Designing a Minibinder Against a Putative Addiction Module Antidote Protein

The target is a putative addiction module antidote protein from Pseudomonadota, possibly a single domain of it.

Target sequence: MKKEKFSRLDPAEFLETEEEMRLYLQITLEENGIKSFQRALGTVARARGMNELAEKTGLGRQNLYKALTEEANPKIETISKVVEALGMKLTVSA

Starting binder: QLFEKEDEVLKAAWDLLNQVLENPDPSDVGERKPELKEIIPALKELAEEKGDPRVQFLLKMAEAVLKGAFPAEEEEQ

Structure prediction before any mutation:
């Protein structure tokens, strides 16, 4: 019997539909906070296609990679552009 | 309120799956395999009780994590 071996998973590999991407982002923001949400946007961007997203947002591909990490401090406008390019809307609820 | 008090299964599933996805220590992830295998039937049962899309998503996530974290020699035969 072969010993089980882990590799680091990228959630982009299993996010296939817009509903799945939306739920991943929503749960991440609510349970894990804004820095995790920034990373999760990067994950969804990779799942959708970074070149397409760069075209839709008007941002450079490398700028998107840098902006969508936990360590980054992107402008809210950048986050809004990415969310809208993904076909989603930012909303607030009580 | 995405995860309420009565949604303990969903919260436990999310916490477990994120531990596996973001854990830098692969050995700790291996000890989670029995929990991952047990969470799938629980999510399926809950899916039959509720039409909650979060349940369907977490189920897919759990199945994907199990395959990705413990890749077997599937499809070689």

Every structure and binding effect here is predicted by computer, not measured in a laboratory.

Round 1. Problem: The binder receives two swaps, K11R and E73D. Lys11, in helix 1, forms a salt bridge with target Glu31, while loop residue Glu73 has no stable contact. Is the variant predicted to bind better or worse than the reference, the best design so far? Solution: Neither; about the same. Arg11 keeps the bridge and Asp73 stays free, so either positive side chain seems to serve.

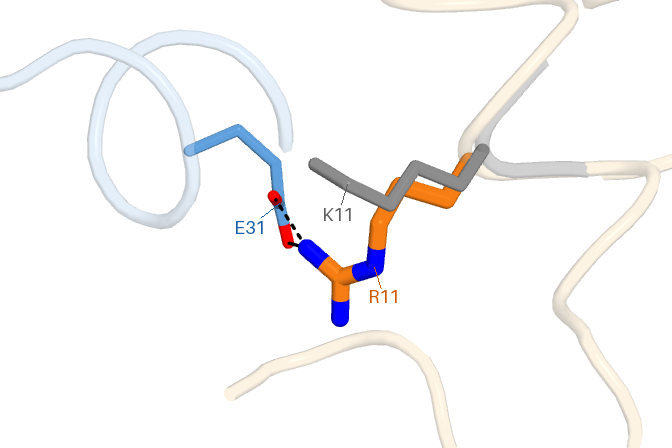
K11R beside target Glu31, with the old side chain gray, the new one orange and target residues blue. Each close-up shows one of several predicted models, with close polar atoms joined by dashes; the discussion ignores those that don't recur across predictions.

Round 2. Problem: The swaps are V29K and E73F. Val29, in helix 2, rests against target Phe6; Glu73 is off the interface. True or false: the variant is predicted to outperform the reference. Solution: False, they would tie. Neither new residue holds a target contact, suggesting that Val29's contact with Phe6 is dispensable.

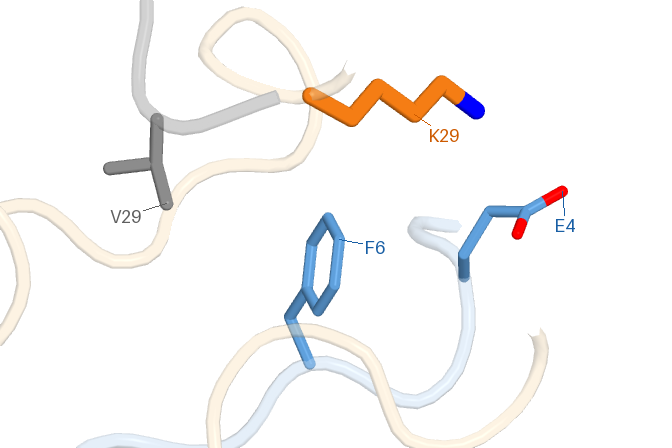
V29K near target Glu4 and Phe6, with the old binder overlaid on the new pose.

Round 3. Problem: W14E comes with G30M. Trp14, in helix 1, lies against target Tyr24, Ile27, Thr28 and Glu31 and hydrogen-bonds to Asn32. Gly30 has no lasting contact. Would the variant outcompete the reference? Solution: No, it is predicted to lose. Glu14 retains only target Ile27 and Glu31, bringing negative charges together. The binder shifts, and Met30 reaches target Phe6. Losing the broad ring probably hurts, though the swaps are not separated.

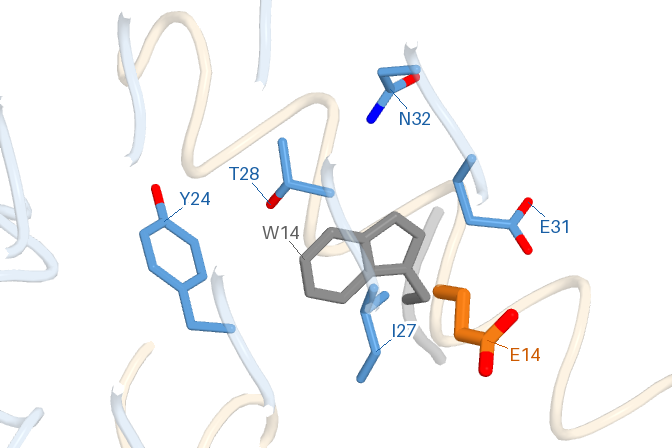
W14E with target Tyr24, Ile27, Thr28, Glu31 and Asn32.

Round 4. Problem: The swaps are V29M, K60N and V65Y. Val29 touches target Phe6. In helix 3, Lys60 forms salt bridges with target Glu16 and Glu20, and Val65 meets target Leu9. How does the variant fare against the reference? Solution: It fares worse in the prediction. Met29 keeps target Phe6, Asn60 only grazes Glu20, and Tyr65 meets Phe14 instead of Leu9. The lost bridges or the bulky tyrosine could be responsible.

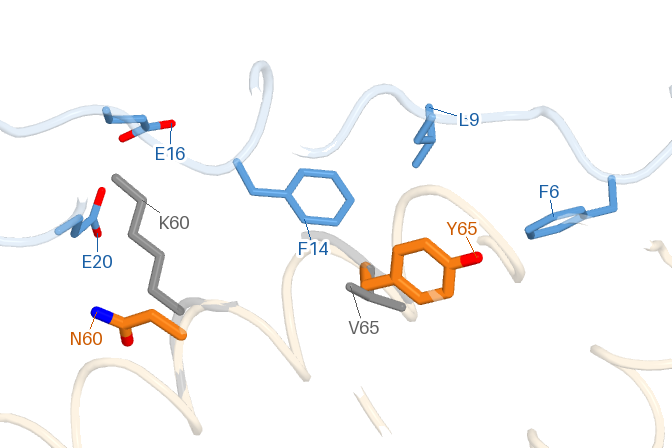
K60N and V65Y with target Phe6, Leu9, Phe14, Glu16 and Glu20.

Round 5. Problem: G30L accompanies K60Y. Gly30 is uninvolved, while Lys60 pairs with target Glu16 and Glu20. How is predicted binding affected? Solution: It isn't, really. Leu30 stays free. Tyr60 gives up the salt bridges but lies against target Phe14 and Glu20 and hydrogen-bonds to the Phe14 backbone. These contacts may compensate, so position 60 need not be charged.

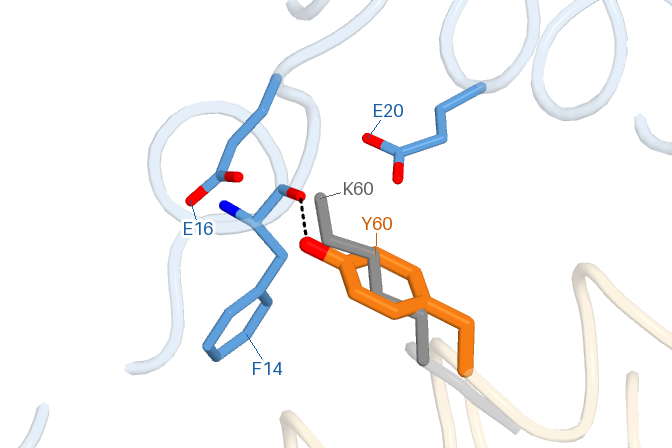
K60Y with target Phe14, Glu16 and Glu20.

Round 6. Problem: The only swap is F57Y. Phe57, in helix 3, nestles among target Leu15, Glu20, Leu23, Tyr24 and Ile27. Is the variant expected to bind better or worse than the reference? Solution: Far worse, by prediction. Tyr57 loses target Leu23 and Ile27. The sole addition is a hydroxyl, which probably fits poorly in this largely nonpolar pocket and is costly to bury without a partner.

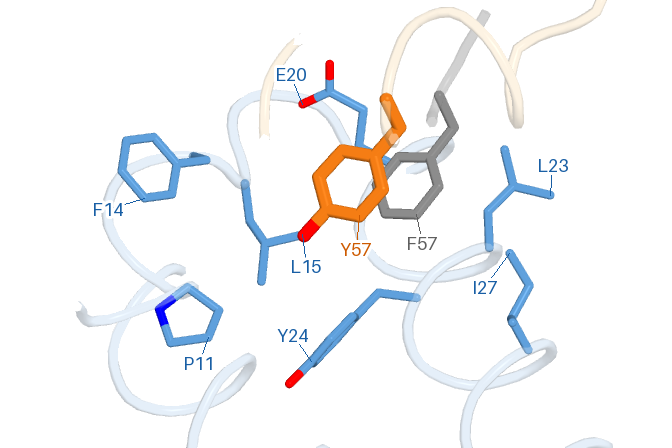
F57Y among target Pro11, Phe14, Leu15, Glu20, Leu23, Tyr24 and Ile27.

Round 7. Problem: The swaps are S27E and G68A. Ser27, in helix 2, has no stable contact; Gly68, in helix 3, brushes target Ser7 and Leu9. True or false: the variant is predicted to outperform the reference. Solution: True, and it becomes the reference. Ala68 settles against target Leu9, while binder Glu27 stays free. Alanine adds nonpolar surface and favors helices more than glycine does, a plausible explanation, although Glu27 may contribute.

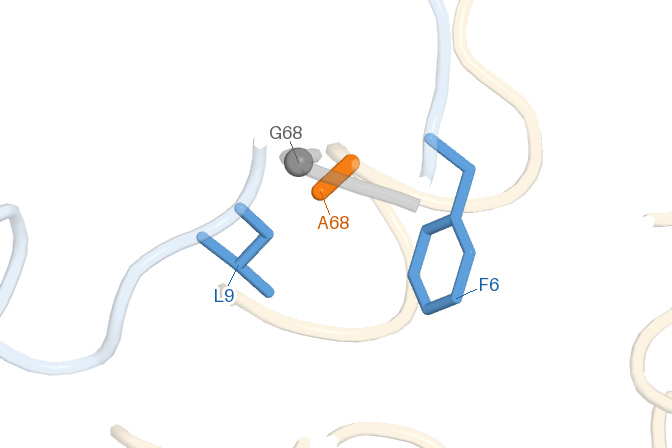
G68A with target Phe6 and Leu9.

Round 8. Problem: F57L, M61I and A69P arrive together in helix 3. Phe57 fills its pocket, now also touching target Phe14. Met61 meets that same target residue, and Ala69 has no firm contact. Would the variant outcompete the reference? Solution: No, it is expected to lose. Leu57 drops target Phe14, Leu15 and Ile27, Ile61 keeps Phe14, and Pro69 skims Ser7. Leucine may underfill the pocket, and proline may disturb the helix.

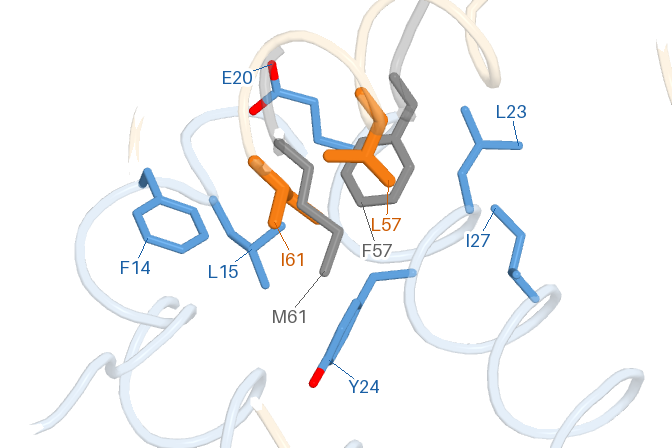
F57L and M61I with target Phe14, Leu15, Glu20, Leu23, Tyr24 and Ile27.

Round 9. Problem: F57L is paired with V65A. Phe57 occupies its pocket, and Val65 now only brushes target Leu9. How does the variant compare with the reference? Solution: Its predicted binding is worse. Leu57 loses the same three contacts, while Ala65 still brushes target Leu9. Binder Pro53 and Lys60 gain contacts, apparently too little to compensate. The shared swap points toward leucine being too small, without proving it.

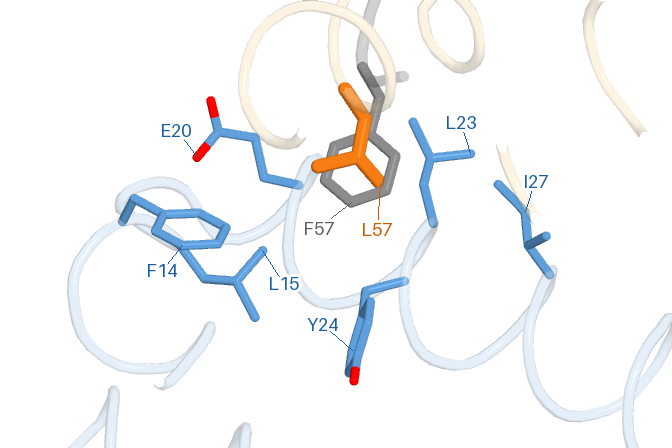
F57L with target Phe14, Leu15, Glu20, Leu23, Tyr24 and Ile27.

Round 10. Problem: The swaps are K11N, F57Y and A68Y. Lys11 pairs with target Glu31, Phe57 sits in its pocket, and Ala68 touches target Leu9. What happens to predicted binding? Solution: It falls sharply. Asn11 loses the bridge, Tyr57 loses target Phe14 and Leu15, and Tyr68 meets Phe14 instead of Leu9. The binder shifts, and its Asn18 replaces Trp14 in hydrogen-bonding to target Asn32. Given round 6, F57Y could account for much of the decline.

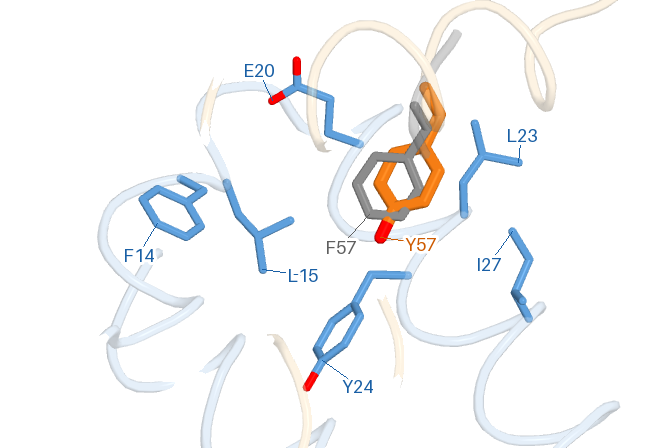
F57Y with target Phe14, Leu15, Glu20, Leu23, Tyr24 and Ile27.

Round 11. Problem: N23A comes with A64R. Loop residue Asn23 has no lasting contact, and Ala64, in helix 3, touches target Phe14. Is the variant predicted to bind better or worse than the reference? Solution: Better, so both swaps carry forward. Arg64 lies along target Phe14 and Glu16, hydrogen-bonds to the Phe14 backbone and forms salt bridges with Glu16 and Glu20, while binder Lys60 gives up its Glu16 bridge. Ala23 grazes target Phe6 and Arg8. Arginine's reach and charge likely suit this acidic patch, though its effect is not isolated.

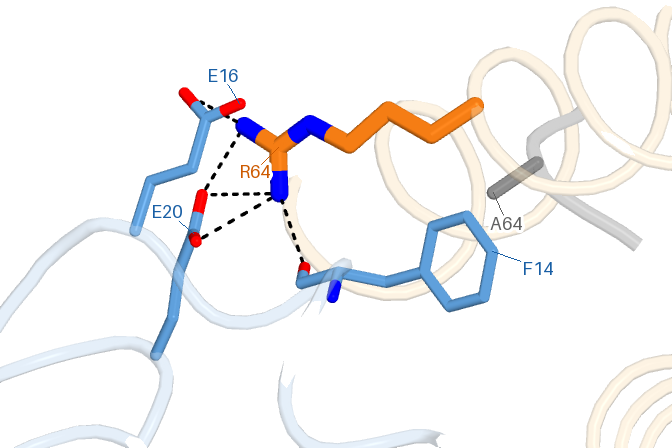
A64R with target Phe14, Glu16 and Glu20.

Round 12. Problem: The swaps are L2H and W14S. Loop residue Leu2 touches target Glu30, and Trp14 spans the target helix from Tyr24 to Asn32. True or false: the variant is predicted to outperform the reference. Solution: False, it would badly underperform. His2 loses contact, and Ser14 keeps only the hydrogen bond to target Asn32. The binder shifts, breaking the bridge from its Lys11 to target Glu31. With round 3, this suggests that tryptophan's large surface matters beyond its hydrogen bond.

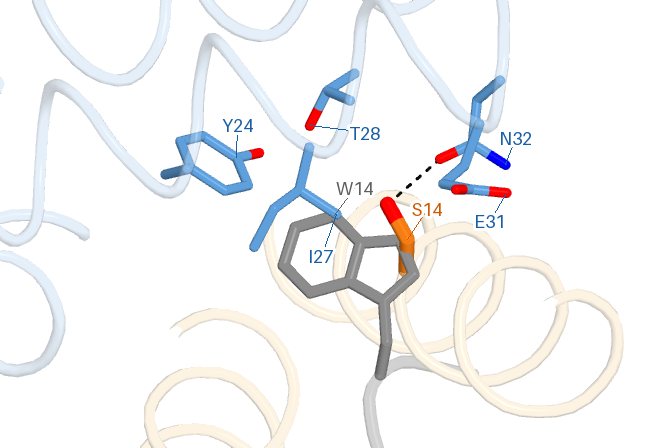
W14S with target Tyr24, Ile27, Thr28, Glu31 and Asn32.

Round 13. Problem: The single swap is L21F. Leu21, in helix 1, sits against target Leu9, Pro11 and Phe14. Would the variant outcompete the reference? Solution: Yes, it is predicted to win, and it becomes the reference. Phe21 keeps all three partners, and binder Met61 gains target Leu15. The larger ring probably fills this hydrophobic patch more completely.

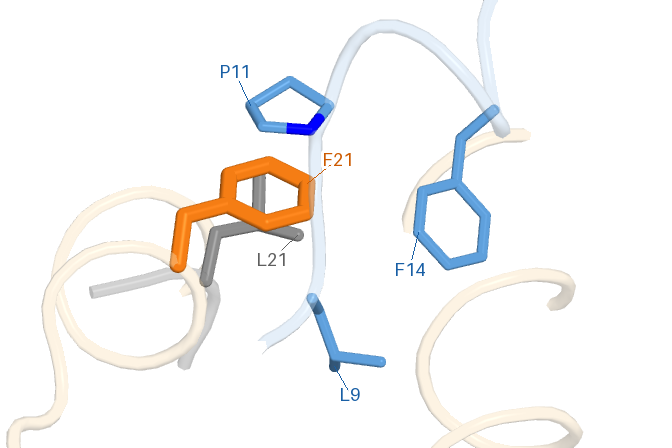
L21F with target Leu9, Pro11 and Phe14.

Round 14. Problem: P24E changes a loop proline that lightly touches target Phe6 and Arg8. How does the variant fare against the reference? Solution: About equally, in the prediction. Glu24 is just as peripheral and forms no salt bridge with target Arg8, suggesting that a nearby opposite charge is not enough.

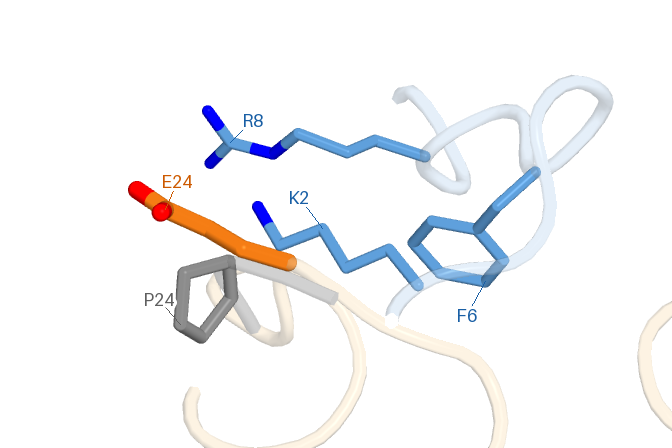
P24E near target Lys2, Phe6 and Arg8.

Round 15. Problem: V29Q replaces the valine resting on target Phe6. How is predicted binding affected? Solution: Hardly at all, so the reference stays. Gln29 keeps that contact, and the backbone of binder Ala23 gains a hydrogen bond to target Arg8. Position 29 again appears tolerant of polar side chains.

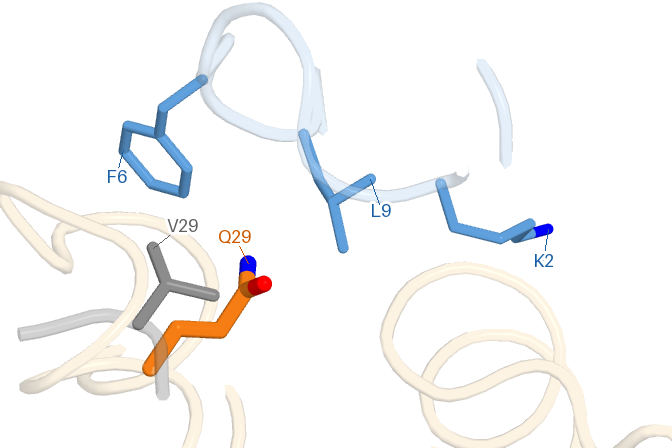
V29Q near target Lys2, Phe6 and Leu9.

Round 16. Problem: The swaps are F21A and A72E. Phe21 covers target Leu9, Pro11 and Phe14, while loop residue Ala72 is off the interface. Is the variant predicted to bind better or worse than the reference? Solution: Worse. Ala21 only skims target Arg8, Leu9 and Pro11, and Glu72 stays free. A methyl group probably leaves the patch underfilled, consistent with round 13.

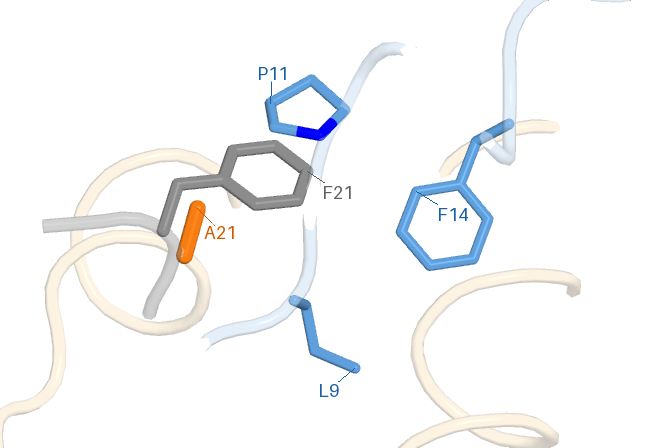
F21A with target Leu9, Pro11 and Phe14.

Round 17. Problem: V29L, R54V and E75G come together. Val29 touches target Phe6, Arg54 in helix 3 brushes target Leu23 and Ile27, and loop residue Glu75 has no stable contact. True or false: the variant is predicted to outperform the reference. Solution: True, and all three swaps are kept. Each new residue has the same partners as before, or still none, so the contacts do not explain the gain.

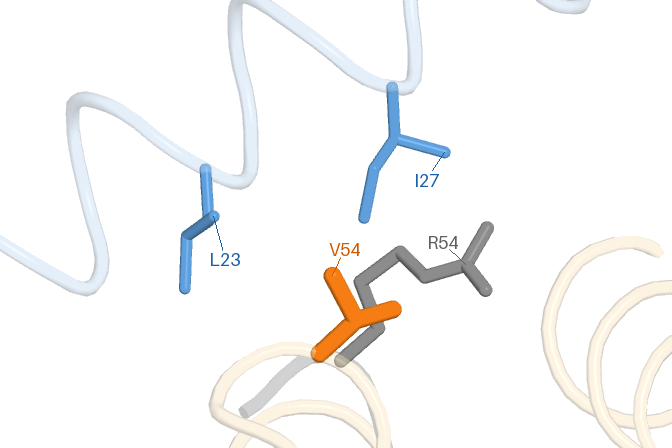
R54V with target Leu23 and Ile27.

The round 17 design is the best overall, with a confidently modelled interface and far better predicted binding than the start. It carries L21F, N23A, S27E, V29L, R54V, A64R, G68A and E75G.

Final binder: QLFEKEDEVLKAAWDLLNQVFEAPDPEDLGERKPELKEIIPALKELAEEKGDPVVQFLLKMAERVLKAAFPAEEGEQ

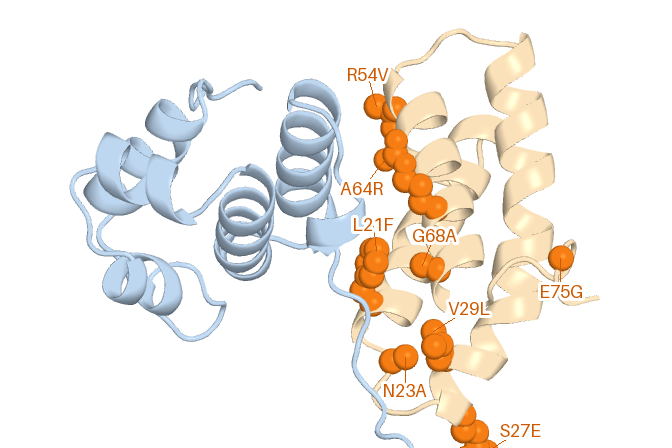
The final complex, with the target pale blue, the binder pale orange and side chains that differ from the start as orange spheres.

For this target, the predictions favor three aromatic anchors on the binder: Trp14 across target Tyr24, Ile27, Thr28 and Glu31; Phe21 over target Leu9, Pro11 and Phe14; and Phe57 in the pocket lined by target Leu15, Leu23, Tyr24 and Ile27. They also favor a long, positive side chain at binder position 64, reaching target Glu16 and Glu20, with nonpolar Met61, Val65 and Ala68 gathered around target Phe14. Binder positions 24, 29 and 73 appear forgiving. They argue against small or acidic replacements for Trp14, alanine at 21, and leucine or especially tyrosine at 57, where one added hydroxyl sharply weakens predicted binding.